# Designing a minibinder against single-stranded DNA-binding protein

Target sequence: MIKLQVIGNLGRDCTVNNVNGRTVINFSVAHTERYRDSTTGEMKPRTTWVECAYWTDKTAIAPYLKKGSLVYAEGNPDTRTYQTQDGNNKTSLTLRIQNVQLLGSRNNAENAGDGNSTGNNDASMNTQTHSSSTDEGADDLPF

Starting binder: SDAEIRILGRSYAEYYADMLAEQGREALEFVREFLRTEFEDVLSDEEFDTFWSIFRDALDALLS

In silico complex, binder last:
Amino acid sequence: MIKLQVIGNLGRDCTVNNVNGRTVINFSVAHTERYRDSTTGEMKPRTTWVECAYWTDKTAIAPYLKKGSLVYAEGNPDTRTYQTQDGNNKTSLTLRIQNVQLLGSRNNAENAGDGNSTGNNDASMNTQTHSSSTDEGADDLPF
Amino acid sequence: SDAEIRILGRSYAEYYADMLAEQGREALEFVREFLRTEFEDVLSDEEFDTFWSIFRDALDALLS
């Protein structure tokens, strides 16, 4: 068994389609990590994109799968390698969803703003993202 | 049906248009193979080829 789990933000609104009686929801998840460049000392983003397909009759979640939504997604991964016209190989991640859940960045922001700051500082310090994977890390390849 | 495949092709073209405008035509092969694999149990090869033709036409119209 190979299983992939990702937490990240949708890069665009999902699409819902019926394909010969079967329903699929497609969405794309961006997970951004920050790391310190050992050469320059600067914090740099690294974004991993996962293209998801969720074959399900239970489409109640679809209206909530919008650009920027924070999700937890898990399922069966695959990689696809294709050759660009330049002759370079490119590899992309795909995920057939077994489970997807809304994590709700609003819940995190509400909790962080409610009592997490100790005081007189503006709650805007919490606007430096609550681990949102797309806030400041997606300056290069949003997907 | 033929009408359903047209709707499907346009839907995925709209979904992928911004990505393909940004990433260029190289990402098109990734999308094709991803969708071929996802649809292999639900579309015949002929139905997929029709879908893909409609997708390409709709995409060209969106990116013109």

All structures and binding effects described here are inferred by computation, not observed in experiments.

## Round 1: E38D/L43P/E47A

What happens when helix 2, the following loop and helix 3 change together?

Result: Predicted binding is greatly reduced, and the starting design remains the parent sequence. Binder Glu38 had reached target Ala53, Trp55 and Arg96, Leu43 lay against target Val19, and Glu47 hydrogen-bonded to target Asn20. The variant cannot be placed reliably, so the cause is unclear.

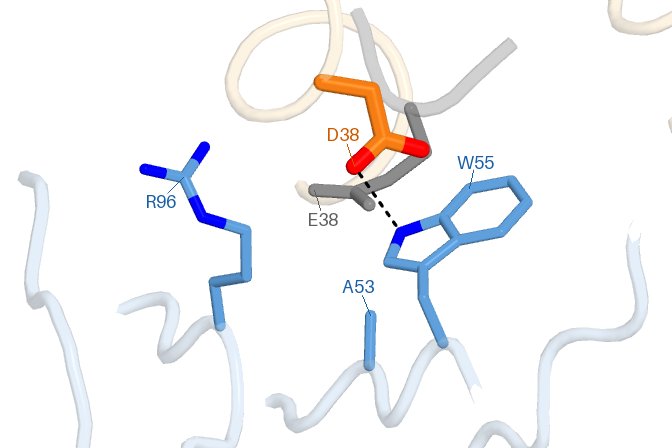
E38D near target Ala53, Trp55 and Arg96, with the old side chain gray, the new one orange and target residues blue. Each close-up shows one of several predicted models, with close polar atoms joined by dashes; a bond that most other predictions lack is treated as absent in the text.

## Round 2: E4M/Q23E/A27G

How do these mutations at the interface's edges fare?

Result: Predicted affinity rises, and this variant becomes the parent sequence. In helix 1, Glu23 turns a glancing contact with target Lys90 into a salt bridge, while Met4 brushes target Asn18, Val19 and Asn20. Gly27 gives up a faint contact with target Tyr82. The charge pair plausibly helps, but is not tested alone.

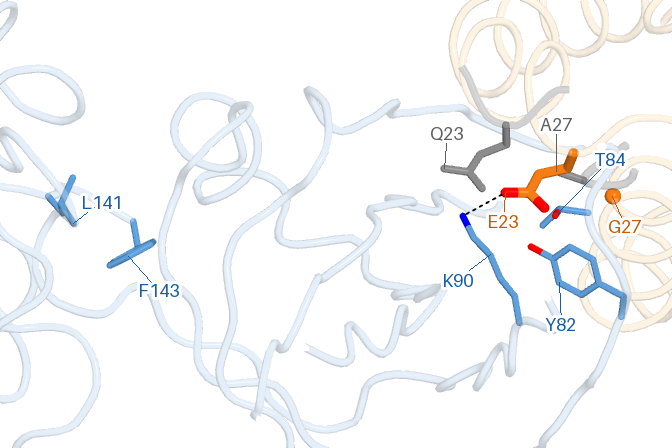
Q23E and A27G near target Tyr82, Thr84 and Lys90.

## Round 3: S11T/Y12S/E38A

What follows from branching position 11 and shortening positions 12 and 38?

Result: Predicted affinity falls steeply, so the parent stays. Binder Ser11 and Tyr12 had engaged target Thr15, Asn17 and Asn26. Removing Tyr12's ring and Glu38's polar tip may leave too little contact, though no dependable bound structure emerges.

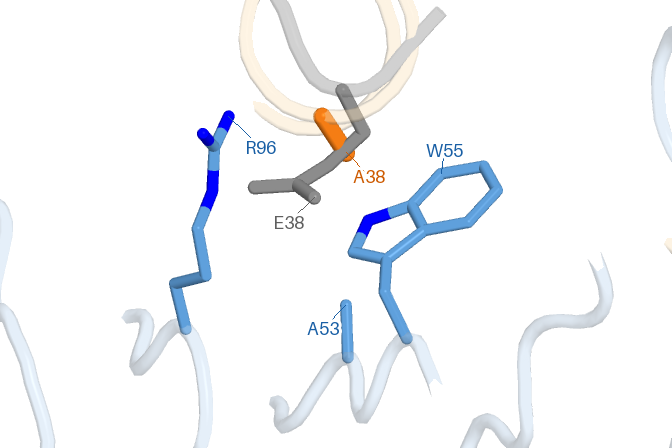
E38A near target Ala53, Trp55 and Arg96.

## Round 4: S11R/Y15W/F30Y

How does the target respond to larger side chains on helices 1 and 2?

Result: The parent is kept, as predicted binding is sharply reduced. Binder Arg11 loses serine's hydrogen bonds to target Thr15 and Asn17. Trp15 keeps tyrosine's packing but not its hydrogen bonds to target Phe27, Ser28 and Glu51, while Tyr30 trades target Thr94 for Tyr82. Binder Tyr16 also leaves target Glu51, suggesting that the added bulk disturbs the fit.

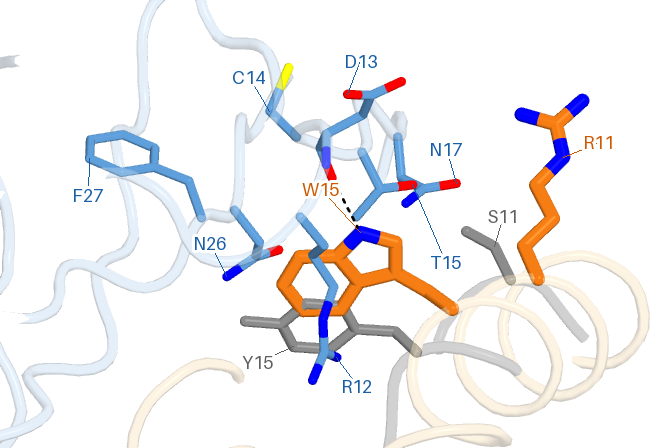
Y15W and S11R near target Arg12, Thr15, Asn17 and Asn26.

## Round 5: A21E/F34R/V42W

What do two new charges and a large loop residue do?

Result: Predicted affinity falls a long way, and the variant is dropped. Binder Phe34 rested against target Glu51 and Thr94, which Arg34 only grazes despite a charge that could suit glutamate. Trp42 loses valine's contact with target Val19, and Glu21 makes no lasting contact. Binder Tyr15 and Tyr16 both lose their hydrogen bonds to target Glu51.

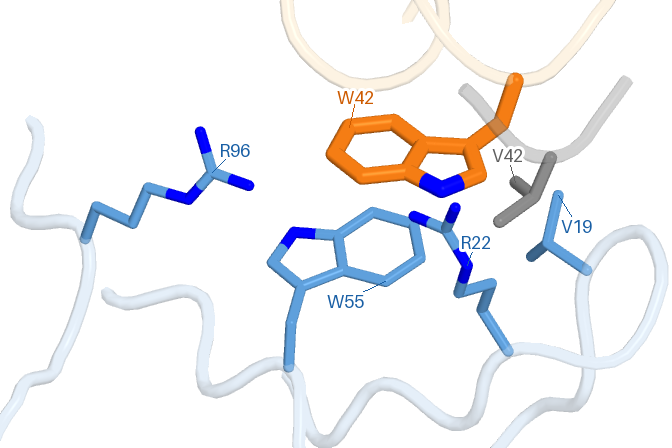
V42W near target Val19, Arg22 and Trp55.

## Round 6: S1V/L8F/F34R

How does Arg34 fare alongside hydrophobic mutations near the N-terminus?

Result: Predicted binding is greatly reduced, leaving the parent in place. Binder Val1 stays off the target, and Phe8 keeps leucine's contacts with target Asn17 and Val19. Arg34 meets target Thr94 but not Glu51, and binder Tyr15 and Tyr16 again lose their bonds to Glu51. The repetition suggests that Phe34's ring supports this region.

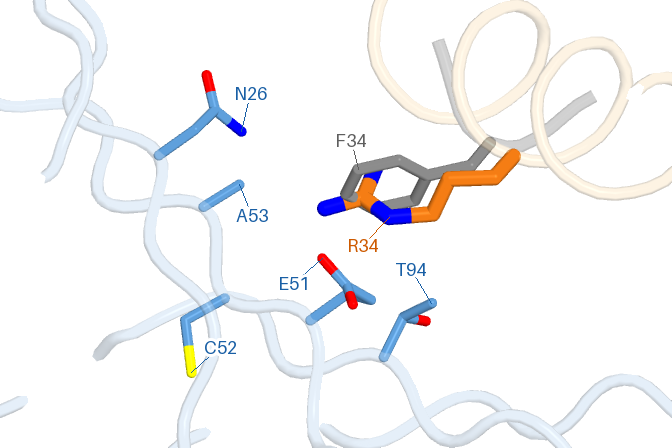
F34R near target Glu51, Ala53 and Thr94.

## Round 7: M4F/Y15E/F34H

What if position 4 gains a ring while positions 15 and 34 become more polar?

Result: Predicted affinity falls sharply, and the parent stands. The binding arrangement is uncertain. Glu15 would replace the binder's broad tyrosine surface with a negative charge near target Glu51, and His34 offers less hydrophobic surface than phenylalanine. Phe4's effect cannot be separated from these.

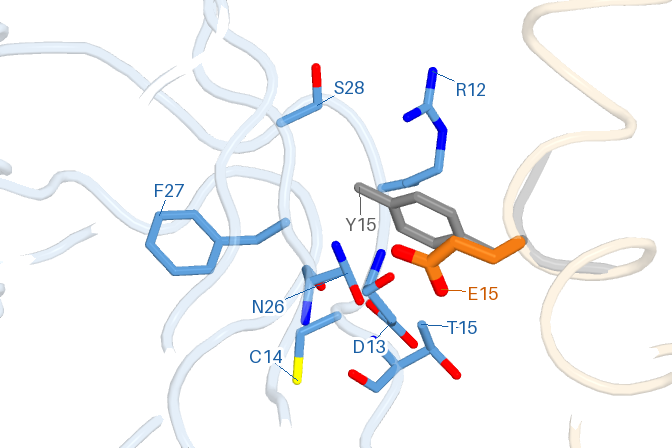
Y15E, laid onto the parent's pose, near target Arg12, Thr15 and Asn26.

## Round 8: L8M/Y16H/E26Q

What comes of these fairly conservative mutations in helices 1 and 2?

Result: A large fall in predicted affinity leaves the parent unchanged. Binder Met8 keeps leucine's contacts, and Gln26 gains contacts along target Tyr82, Gln83 and Thr84. However, His16 scarcely reaches target Glu51, which tyrosine had covered and hydrogen-bonded, and binder Phe30 loses Glu51 too. Those losses seem to outweigh the gains.

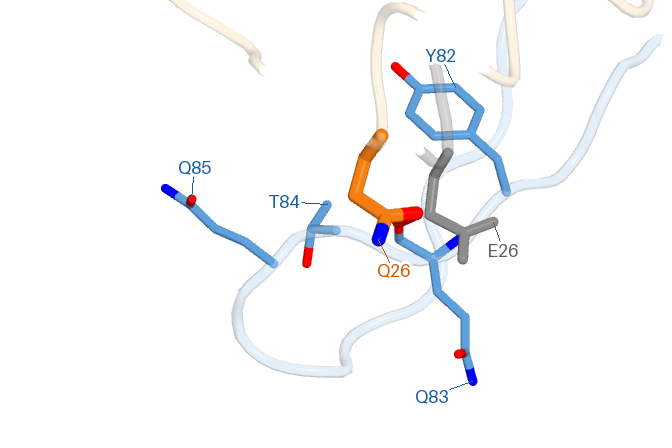
E26Q near target Tyr82, Gln83, Thr84 and Gln85.

## Round 9: Y12V/Y15R/E22D

What happens when Tyr12, Tyr15 and Glu22 in helix 1 are replaced?

Result: Predicted binding is severely reduced, so nothing carries forward. Binder Glu22 had no lasting contact, whereas the tyrosines covered target Thr15, Asn26 and their neighbours. Losing the rings is the likelier cause, although the modelled complex is too uncertain to confirm it.

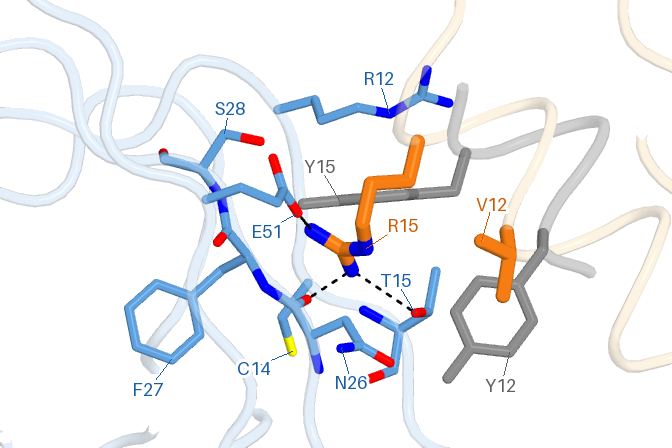
Y15R and Y12V near target Arg12, Thr15, Asn26 and Glu51.

## Round 10: Y16D/A21E/F30W

How do two acids in helix 1 combine with a larger ring in helix 2?

Result: Predicted affinity falls, and the parent is retained. Binder Asp16 forms a salt bridge with target Arg12 but abandons Glu51. Trp30 hydrogen-bonds to target Ser92 but leaves Thr94, and Glu21 remains uninvolved. Binder Glu38 also loses its salt bridge to target Arg96. The new polar contacts apparently cannot compensate.

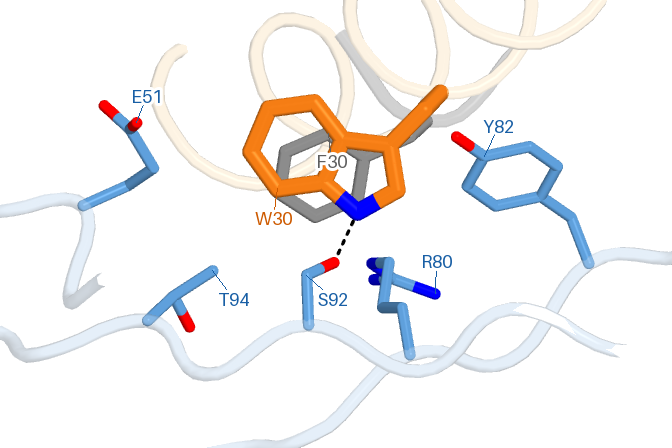
F30W near target Glu51, Tyr82, Ser92 and Thr94.

## Round 11: E26G/E33D/E38Q

What is the effect of changing these glutamates in helix 2?

Result: Predicted binding is improved, making this the new parent sequence. Binder Gln38 gives up the salt bridge to target Arg96 and the hydrogen bond to Trp55, but fits against Val24, Ala53 and Trp55 and hydrogen-bonds to Asn26. A neutral amide may suit this partly hydrophobic patch. Gly26 and Asp33 only skim the target, while binder Met4 settles against target Val19 and Asn20. No mutation can be credited alone.

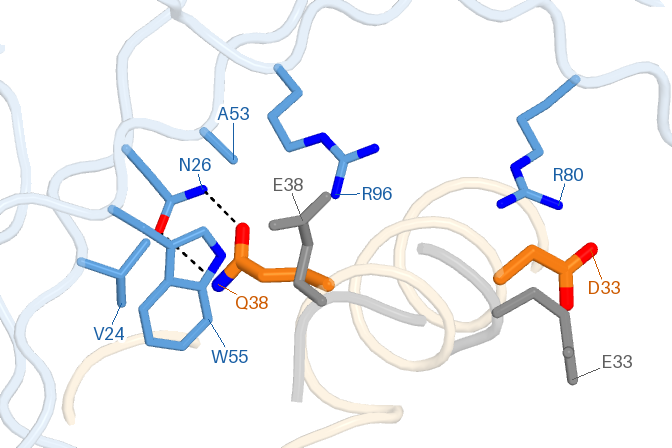
E38Q and E33D near target Val24, Asn26, Trp55 and Arg80.

## Round 12: Y15H/Y16Q/Q38L

How do smaller polar residues at 15 and 16 fare with leucine at 38?

Result: Predicted affinity falls steeply, and the parent stays. Binder His15 retains only target Thr15, Gln16 hardly reaches target Glu51, and Leu38 keeps only target Trp55, having no polar tip for Asn26. A new salt bridge from binder Asp18 to target Arg12 does not appear to offset this shrunken interface.

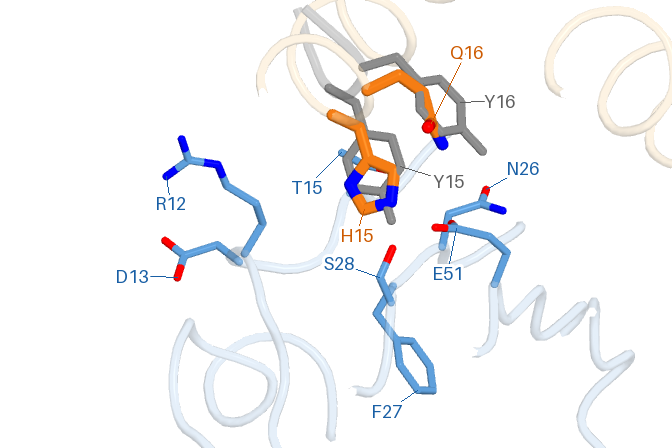
Y15H and Y16Q near target Arg12, Thr15, Asn26 and Glu51.

## Round 13: S11N/Y16W/T37D

What does tryptophan at 16 do alongside polar swaps at 11 and 37?

Result: Predicted binding is essentially unchanged, so the parent is kept. Binder Asn11 still hydrogen-bonds to target Asn17, though not Thr15, and Asp37 loses threonine's bond to target Arg80. Trp16 lies against target Glu51, but neither it nor binder Tyr15 hydrogen-bonds there. Covering Glu51 with a large ring may matter more than bonding to it.

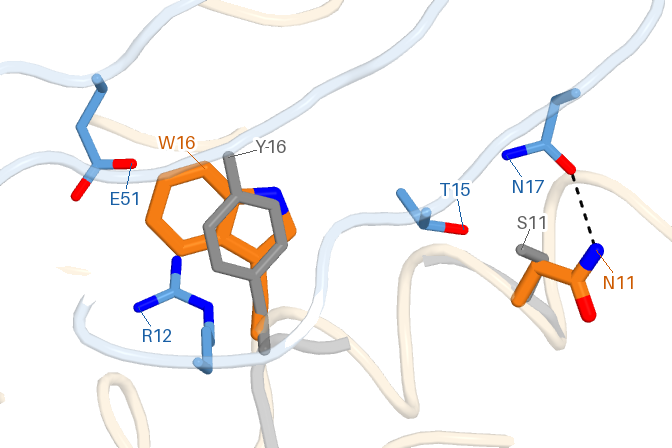
Y16W and S11N near target Arg12, Thr15, Asn17 and Glu51.

## Round 14: S11N/Y16W/W52M

What if the same helix 1 pair accompanies a mutation in helix 3?

Result: Predicted affinity holds about level, and the parent remains. Binder Asn11 again bonds to target Asn17, and Trp16 contacts target Arg12 and Glu51. Position 52 stays off the interface with either residue. This supports the inference that S11N/Y16W is tolerated.

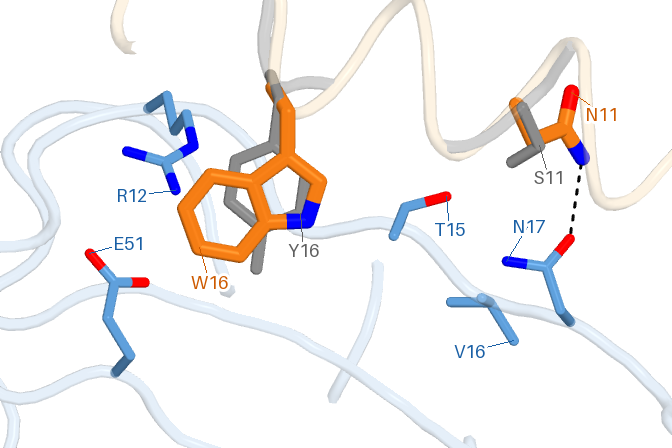
Y16W and S11N near target Arg12, Val16, Asn17 and Glu51.

## Round 15: S1I/Y15Q/M19E

How does glutamine at 15 fare with changes at positions 1 and 19?

Result: The variant is set aside because predicted binding is greatly reduced. No trustworthy placement is found. Binder Ser1 and Met19 had only faint contacts, so suspicion falls mainly on the loss of Tyr15's ring, which spanned target Arg12, Cys14, Thr15 and Asn26.

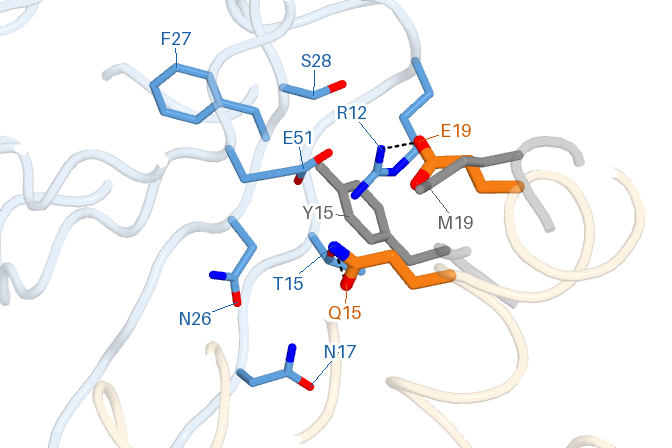
Y15Q and M19E near target Arg12, Thr15, Asn26 and Glu51.

## Round 16: M4I/L8A/L43F

What happens when hydrophobic residues around target Val19 change shape?

Result: Predicted affinity falls, leaving the parent in place. Binder Ile4 and Phe43 still meet target Val19, but Ile4 loses Asn20. Ala8 no longer reaches target Val19 and just brushes Asn17, suggesting that this position needs a longer nonpolar side chain.

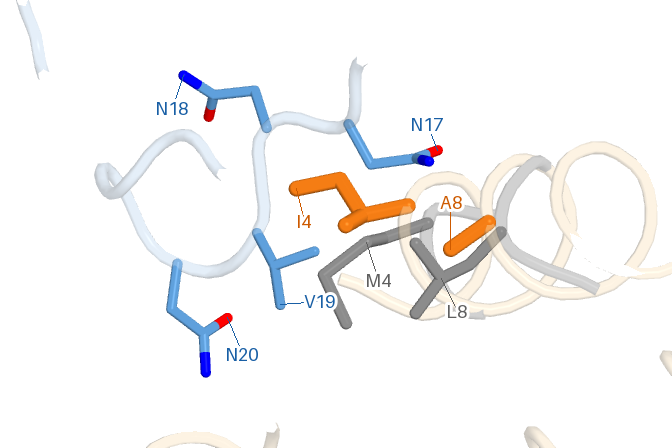
M4I and L8A near target Asn17, Val19 and Asn20.

## Round 17: M19E/E23L/L43F

What follows from moving an acid from 23 to 19 and enlarging loop residue 43?

Result: Predicted binding is reduced, and the parent is retained. Binder Glu19 pairs with target Arg12 but also sits near the like-charged Glu51. Leu23 cannot keep the salt bridge to target Lys90, and Phe43 loses target Val19. Repulsion and lost contacts could both contribute.

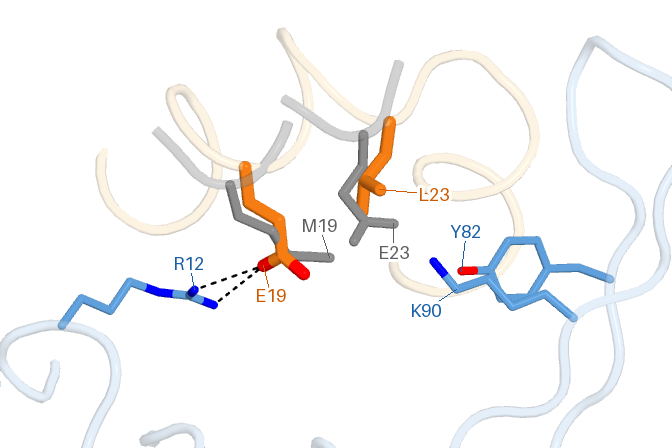
E23L and M19E near target Arg12, Tyr82 and Lys90.

## Round 18: G26Q/F34R/Q38F

How does helix 2 fare with glutamine at 26, arginine at 34 and a ring at 38?

Result: Predicted affinity falls sharply, so the parent stands. The binder's position is unresolved, leaving the cause uncertain. Arg34 removes the ring that met target Glu51 and Thr94, and Phe38 cannot supply glutamine's hydrogen bond to target Asn26.

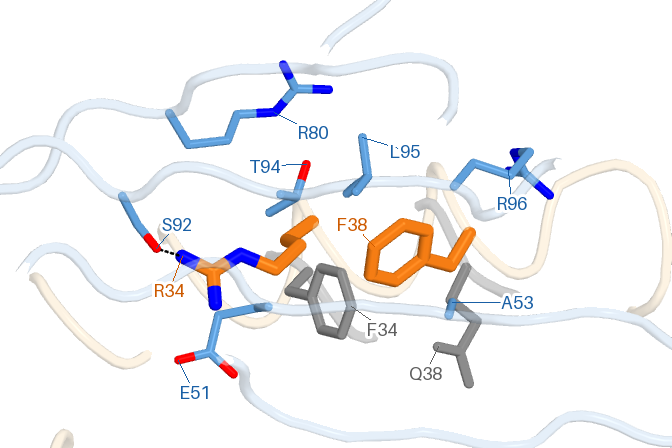
Q38F and F34R near target Glu51, Ala53, Thr94 and Arg96.

## The resulting design

The best design comes from round 11 and carries E4M/Q23E/E26G/A27G/E33D/E38Q. Its predicted binding is improved over the start, and its interface is modelled with confidence.

Final binder: SDAMIRILGRSYAEYYADMLAEEGRGGLEFVRDFLRTQFEDVLSDEEFDTFWSIFRDALDALLS

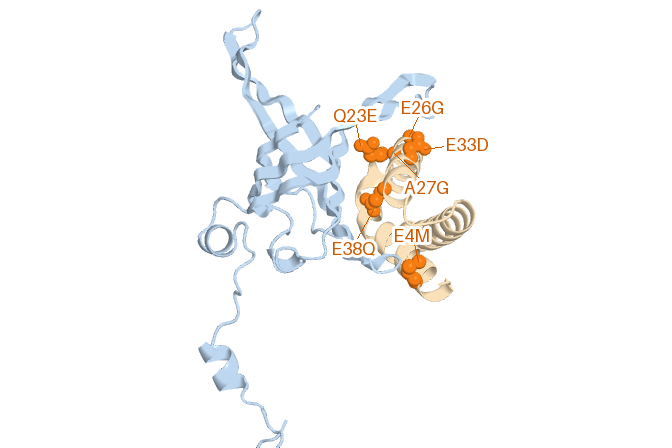
The final complex, with the target pale blue, the binder pale orange and side chains that differ from the start as orange spheres.

## What this target wants from a binder

The predictions favor aromatic side chains across the target's strands: binder Tyr12 and Tyr15 over target Thr15 and Asn26, tyrosine or tryptophan at 16 over target Glu51, and Phe30 and Phe34 against target Glu51 and Thr94. Every variant replacing Tyr12, Tyr15 or Phe34 has much lower predicted affinity, though always alongside other mutations.

Around target Val19, they favor nonpolar packing from binder Met4, Leu8, Phe39, Val42 and Leu43. The preferred polar residues are serine or asparagine at 11 for target Asn17, glutamate at 23 for target Lys90, and glutamine at 38 for target Asn26 and the patch around Trp55.

The predictions argue against trading the central rings for small or charged residues, shrinking Leu8, or making position 38 short or purely hydrophobic. New salt bridges to target Arg12 appear only in variants with reduced predicted binding, so they look like a poor exchange for aromatic coverage.